# Nanobody mutations at the interface with ribonuclease VapC

The target was ribonuclease VapC from unclassified Gemmatimonadota.

Target sequence: MGPRILVDTGAWLAVFHRRDQYHDPAAAELRRLRAARTPLVVTNLVLAELHLHLVHGLGPARAADHLETLKSDPLIEEVFADQDLQAAALADWIRRFDDQAFTFTDAVSFALMRARRIPAAFTFDRHFSVAGFRMVPAGRR

Starting nanobody, numbered sequentially along the chain: EVQLVESGGGLVQAGGSLRLSCVASGISDISDWLAWYRQPPGNERDWVATIEDDDTDYADSVKGRFTVSRDNAKNTLYLQMNSLEPEDTATYYCWDIERAIWGQGTLVTVSS

Modelled complex:
Amino acid sequence: MGPRILVDTGAWLAVFHRRDQYHDPAAAELRRLRAARTPLVVTNLVLAELHLHLVHGLGPARAADHLETLKSDPLIEEVFADQDLQAAALADWIRRFDDQAFTFTDAVSFALMRARRIPAAFTFDRHFSVAGFRMVPAGRR
Amino acid sequence: EVQLVESGGGLVQAGGSLRLSCVASGISDISDWLAWYRQPPGNERDWVATIEDDDTDYADSVKGRFTVSRDNAKNTLYLQMNSLEPEDTATYYCWDIERAIWGQGTLVTVSS
Repeated sequence: MGPRILVDTGAWLAVFHRRDQYHDPAAAELRRLRAARTPLVVTNLVLAELHLHLVHGLGPARAADHLETLKSDPLIEEVFADQDLQAAALADWIRRFDDQAFTFTDAVSFALMRARRIPAAFTFDRHFSVAGFRMVPAGRR
Repeated sequence: EVQLVESGGGLVQAGGSLRLSCVASGISDISDWLAWYRQPPGNERDWVATIEDDDTDYADSVKGRFTVSRDNAKNTLYLQMNSLEPEDTATYYCWDIERAIWGQGTLVTVSS
């Protein structure tokens, strides 16, 4: 079993939207991670952000279907952003990187990755590299 | 109380080399997860290199020219910078991800 990988909103969107510019590499990476039985980690904030985008892009019925699939997947751990994670996101990421436009959702992901020693994320958002984390699929830094 | 202090910056001609140091004080062991960043004049802070335990990773723009290393006995993080180019001109910062602490920065100026 490989190390855990955090998955951000953009990666899920790329998987679920066939016309997304990153769809092919995202679908391939998800297949690779699942074939390796790699544990995937998401936050409740990522799922909320994802659902908003899926409603607007695919409509409410298909958005709900995708969310239910993710929540029932035994390889996917949903971590709830508790008070400690939110405080760390603000103090250690948003405040410390005052020249970067980190979203609160991303900063919570960074705080979680540090707390759980998760060095890599499945993402296409360069902010993960700016925050010092490795991005998969490979070849993006 | 923990502090990071960078040193080794200065003026160097293109093609030259510099070695930056980041010394951690106030702790018995330097963190295992450390990084170098740089902030070019008037620009945002860019990630340069990371060391996590023995694993290293580099920004594409510095790969093959820069080497990050750590000396645990001296509580020191190093950045060896070779084949310097004018676009490497920046204030260089060390970052301790575990403690969320920046150093004060050291200025590197590469003249053509």

All structures and effects on binding were computed predictions, not measurements.

## CDR1 and its neighbouring loops

Mutating aspartate 32 to glutamate in CDR1 left the binder about as potent as the starting sequence in the prediction. Both acids only grazed target Arg117, so the extra length added no contact. The starting design remained the parent sequence.

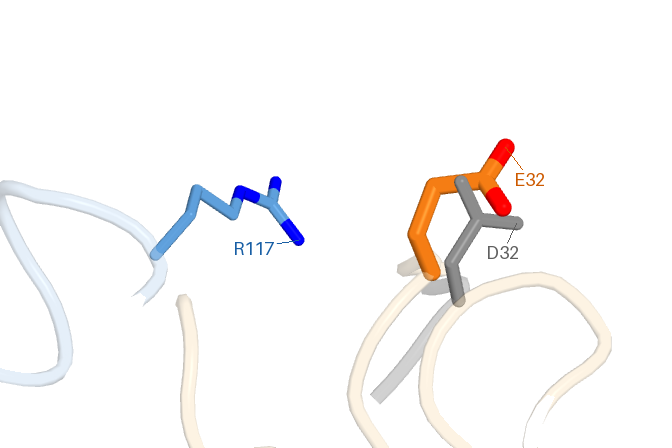
Aspartate 32 to glutamate beside target Arg117, with the old side chain gray, the new one orange and target residues blue. In every panel, a dashed line is a polar contact in that particular model; some don't hold up in repeat predictions, and the text doesn't count them.

The mutant combining aspartate 32 to glutamate, isoleucine 97 to tyrosine and glutamate 98 to tyrosine was predicted to bind far less tightly than the parent sequence. In CDR3, Ile97 had rested against target Trp93, Arg114 and Phe133, while Glu98 had formed a salt bridge with target Arg117. The mutant could not be placed reliably, leaving the cause unresolved.

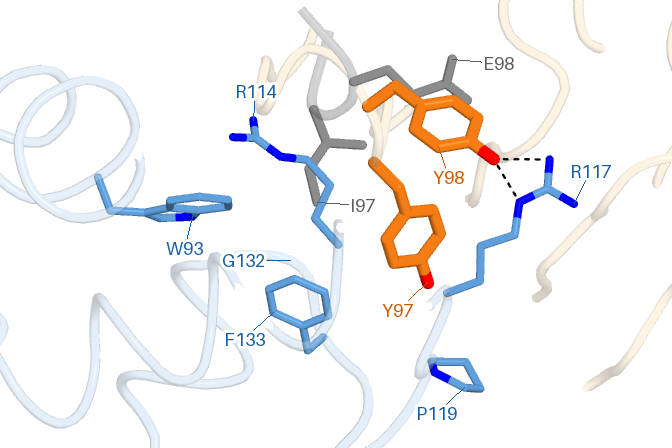
Isoleucine 97 and glutamate 98, each to tyrosine, near target Trp93, Arg114, Arg117 and Phe133.

When the binder carried glutamate 52 to tyrosine, isoleucine 97 to tyrosine and alanine 100 to leucine, its predicted affinity fell sharply. Binder Ala100 had lain against target Asp92, with a backbone hydrogen bond to target Arg96. Leucine may have crowded that site, but without a dependable structure no single mutation could be blamed.

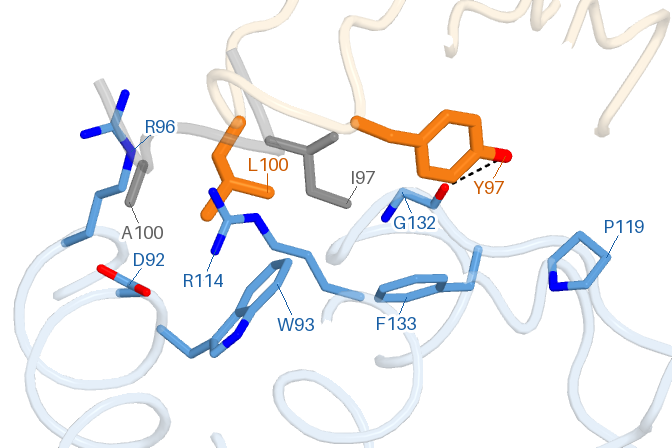
Isoleucine 97 to tyrosine and alanine 100 to leucine near target Asp92, Trp93, Arg96 and Phe133.

Threonine 50 to serine within CDR2 had an essentially neutral influence on modelled binding. Either residue made only marginal contact with target Gly132, and threonine was retained.

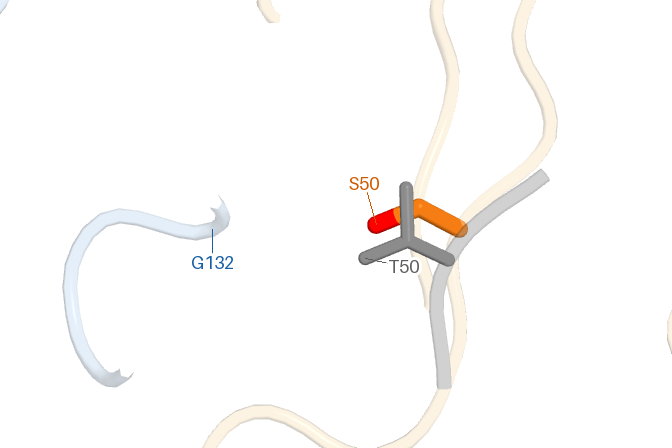
Threonine 50 to serine beside target Gly132.

Tryptophan 33 to isoleucine in CDR1 was predicted to render the binder far less potent. The tryptophan had spanned target Arg114, Arg117, Pro119 and Phe133, and the mutant had no trustworthy binding orientation. A broad indole ring can cover both arginine side chains and nonpolar rings, which the smaller isoleucine probably could not.

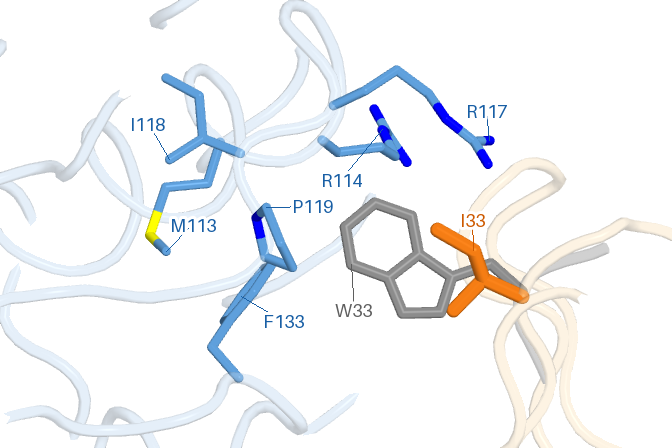
Tryptophan 33 to isoleucine, laid onto the parent's pose, among target Arg114, Arg117, Pro119 and Phe133.

## CDR2 and the target's arginines

The mutant with glutamate 52 to leucine, tyrosine 58 to phenylalanine and glutamate 98 to leucine was expected to bind more tightly, and became the parent sequence. Binder Leu52 settled against target Pro119, a nonpolar partner that glutamate had scarcely reached. Binder Phe58 made no lasting contact, and Ile97 lost contact with target Phe133. Leu98 gave up the salt bridge to target Arg117, but binder Asp32 and Asp53 each formed one. Better packing and rearranged charge pairs plausibly contributed, although no mutation was isolated.

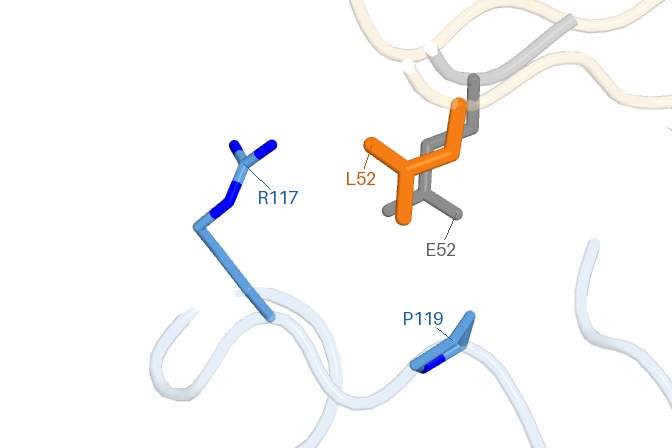
Glutamate 52 to leucine beside target Arg117 and Pro119.

With leucine 52 to arginine, aspartate 53 to glycine and aspartate 57 to arginine, the binder's computed affinity fell below that of the new parent sequence. Binder Arg52 and Arg57 formed hydrogen bonds to the backbones of target Arg117 and Gly132, respectively. However, the leucine's packing against target Pro119 and the Asp53 salt bridge disappeared, and Arg52 brought positive charge close to target Arg117. These costs apparently outweighed the new bonds.

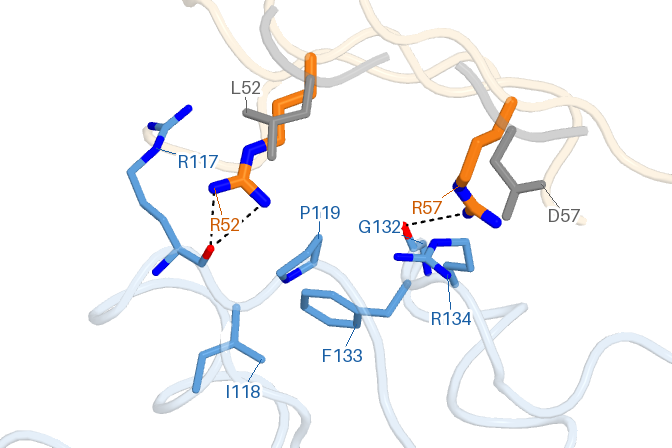
Aspartate 57 and leucine 52, each to arginine, near target Arg117, Pro119, Gly132 and Arg134.

Alanine 59 to arginine within CDR2 favored predicted binding and was carried forward. Alanine had made no stable contact, and arginine only brushed target Arg141. Binder Lys63 also approached that like charge, while binder Asp57 and Asp60 lost packing against target Arg134 and Arg141, respectively. These changes did not explain the gain.

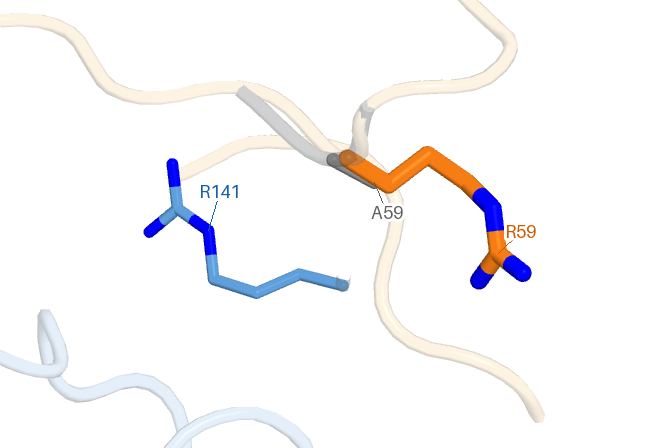
Alanine 59 to arginine near target Arg141.

Together, aspartate 32 to glutamate, aspartate 53 to tyrosine and alanine 100 to glutamate rendered the binder far less potent in the prediction, with no reliable bound arrangement. Both aspartates had paired with target Arg117, and the alanine had adjoined target Asp92. Disturbed salt bridges and repulsion between acids were both possible causes.

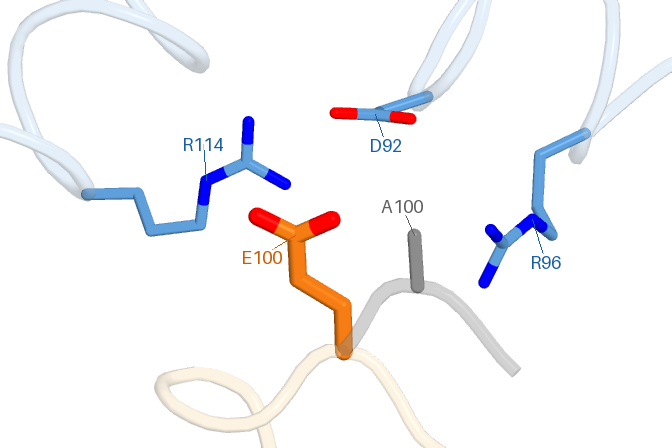
Alanine 100 to glutamate near target Asp92, Arg96 and Arg114.

## The surface around target Arg114 and Gly132

Taken alone, the leucine 98 to tyrosine mutant was predicted to bind less tightly than the parent sequence. Tyrosine preserved the contact with target Arg114 and added a hydrogen bond to target Arg117, while binder Ile97 regained target Phe133. The added contacts offered no explanation for the decline.

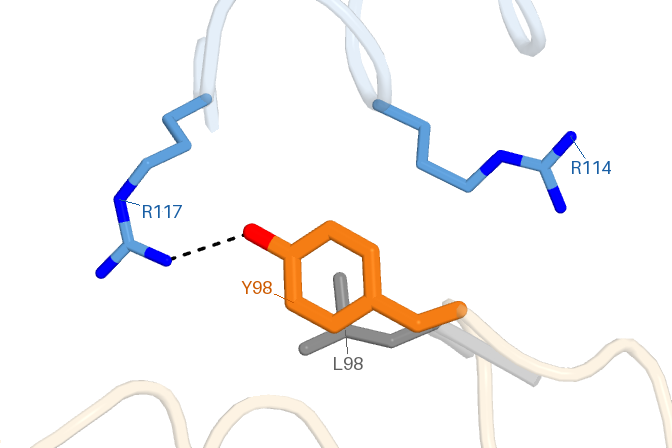
Leucine 98 to tyrosine beside target Arg114 and Arg117.

When the binder carried aspartate 57 to glutamate, arginine 59 to valine and isoleucine 97 to leucine, its expected affinity dropped. Binder Leu97 added packing against target Trp93 and Phe133, but Glu57 traded a salt bridge with target Arg141 for contact with target Arg134. Binder positions 47, 58, 59 and 60 also lost touch with Arg141, and that disengagement may have dominated.

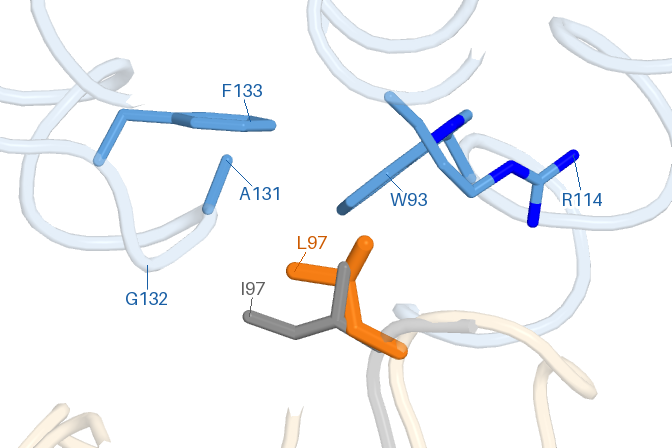
Isoleucine 97 to leucine among target Trp93, Arg114 and Phe133.

Threonine 50 to serine, repeated in the current parent sequence, disfavored modelled binding. Both residues now formed a hydrogen bond to the backbone of target Gly132, so the contacts did not account for the difference. A previously neutral mutation had become costly in a different background.

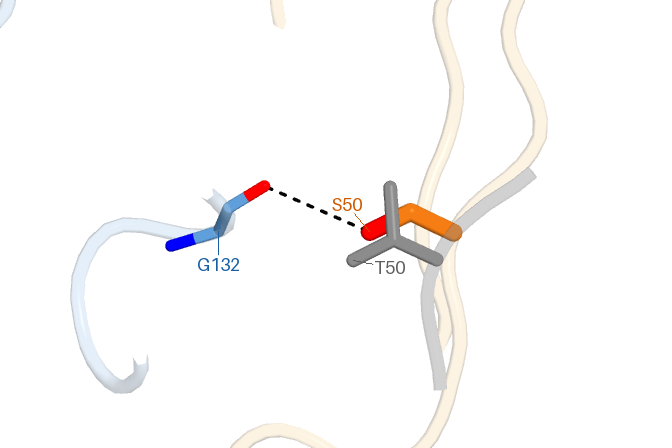
Threonine 50 to serine next to target Gly132.

Isoleucine 97 to tyrosine by itself was predicted to render the binder more potent, and entered the parent sequence. Tyrosine kept the backbone hydrogen bond to target Arg114, lay against target Trp93, Gly132 and Phe133, and hydrogen-bonded to the Gly132 backbone. Binder Trp95 also gained contact with target Trp93, although binder Thr50 and Asp60 each lost a hydrogen bond. A ring with a polar tip seemed to suit this mix of aromatic side chains and exposed backbone. The earlier losses involving this mutation therefore probably reflected its companions or the older background.

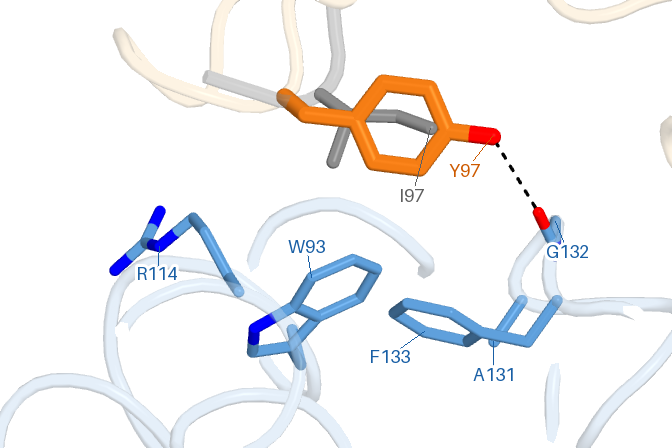
Isoleucine 97 to tyrosine among target Trp93, Arg114, Gly132 and Phe133.

The mutant with aspartate 32 to threonine, aspartate 57 to proline and tyrosine 97 to isoleucine was expected to bind far less tightly than this parent sequence. It lost the aspartates' salt bridges to target Arg117 and Arg141, along with the tyrosine's contacts to target Gly132 and Phe133. Gains elsewhere, including the restored hydrogen bond from binder Thr50, apparently could not offset these combined losses.

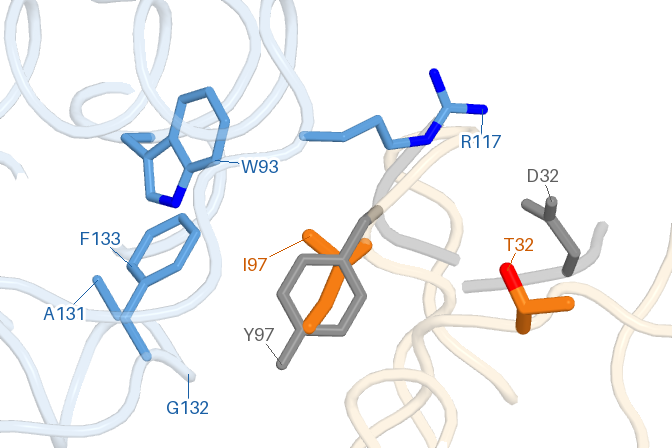
Tyrosine 97 to isoleucine and aspartate 32 to threonine near target Trp93, Arg117, Gly132 and Phe133.

## CDR2 beside target Pro119 and Arg141

With leucine 52 to phenylalanine, the binder's predicted affinity held roughly steady, and leucine was retained. The ring maintained contact with target Pro119 and reached target Arg117, but binder Asp53 lost its salt bridge to that arginine. The two effects may have cancelled.

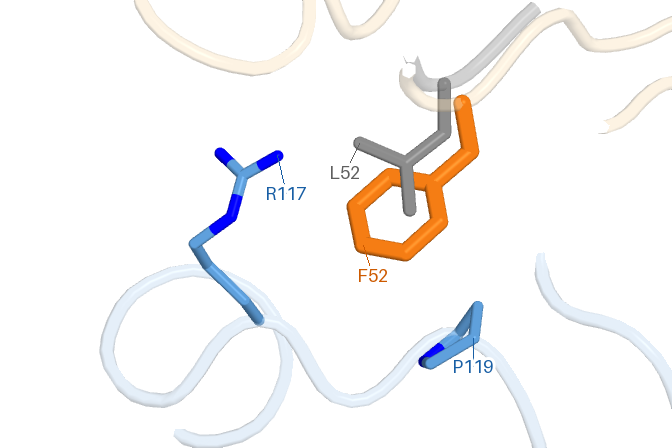
Leucine 52 to phenylalanine beside target Arg117 and Pro119.

Arginine 59 to glutamate within CDR2 disfavored computed binding. Despite its complementary charge, glutamate formed no stable contact with target Arg141, which arginine had touched lightly. Binder Trp95 and Tyr97 lost packing against target Trp93 and Gly132, respectively, suggesting an indirect effect on how CDR3 sat.

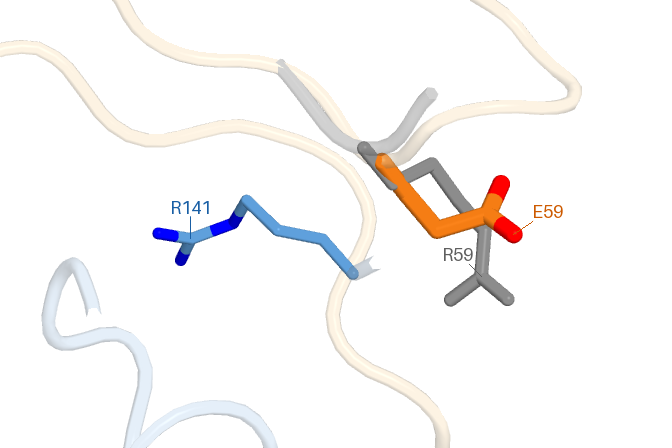
Arginine 59 to glutamate near target Arg141.

## The whole interface

The best design carried glutamate 52 to leucine, tyrosine 58 to phenylalanine, alanine 59 to arginine, isoleucine 97 to tyrosine and glutamate 98 to leucine. Its interface was modelled with confidence, and its predicted binding was far better than that of the starting design.

Final sequence: EVQLVESGGGLVQAGGSLRLSCVASGISDISDWLAWYRQPPGNERDWVATILDDDTDFRDSVKGRFTVSRDNAKNTLYLQMNSLEPEDTATYYCWDYLRAIWGQGTLVTVSS

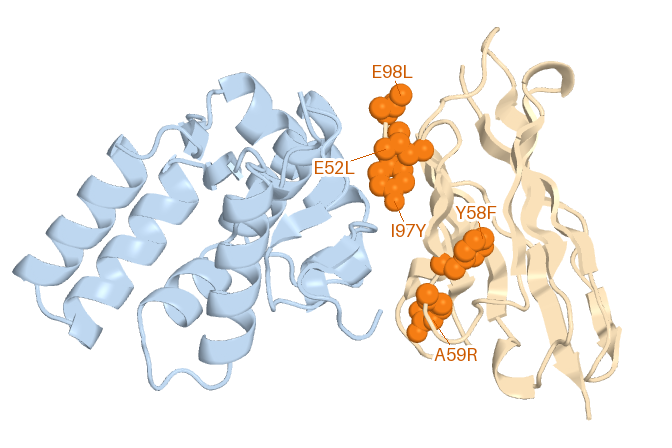
The final complex, with the target pale blue, the binder pale orange and side chains that differ from the start as orange spheres.

The predictions favored an aromatic core on the binder: tryptophan at 33 across target Arg114, Arg117, Pro119 and Phe133, and tyrosine at 97 against target Trp93, Gly132 and Phe133. Binder Tyr37, Trp47, Trp95 and Trp102 extended this surface but were never varied. Around the core, the favored binder had aspartates at 32 and 53 for target Arg117 and at 57 for target Arg141, leucine or phenylalanine at 52, and alanine at 100, although this evidence came mostly from combined mutations. Single mutations supported threonine over serine at 50 in the later background, leucine over tyrosine at 98, and arginine over alanine or glutamate at 59.

The predictions argued against shrinking binder Trp33 and, less directly, against removing the paired aspartates, placing positive charge beside target Arg117 or enlarging binder Ala100. On this arginine-rich surface, they favored acids positioned to form salt bridges over simply adding negative charge.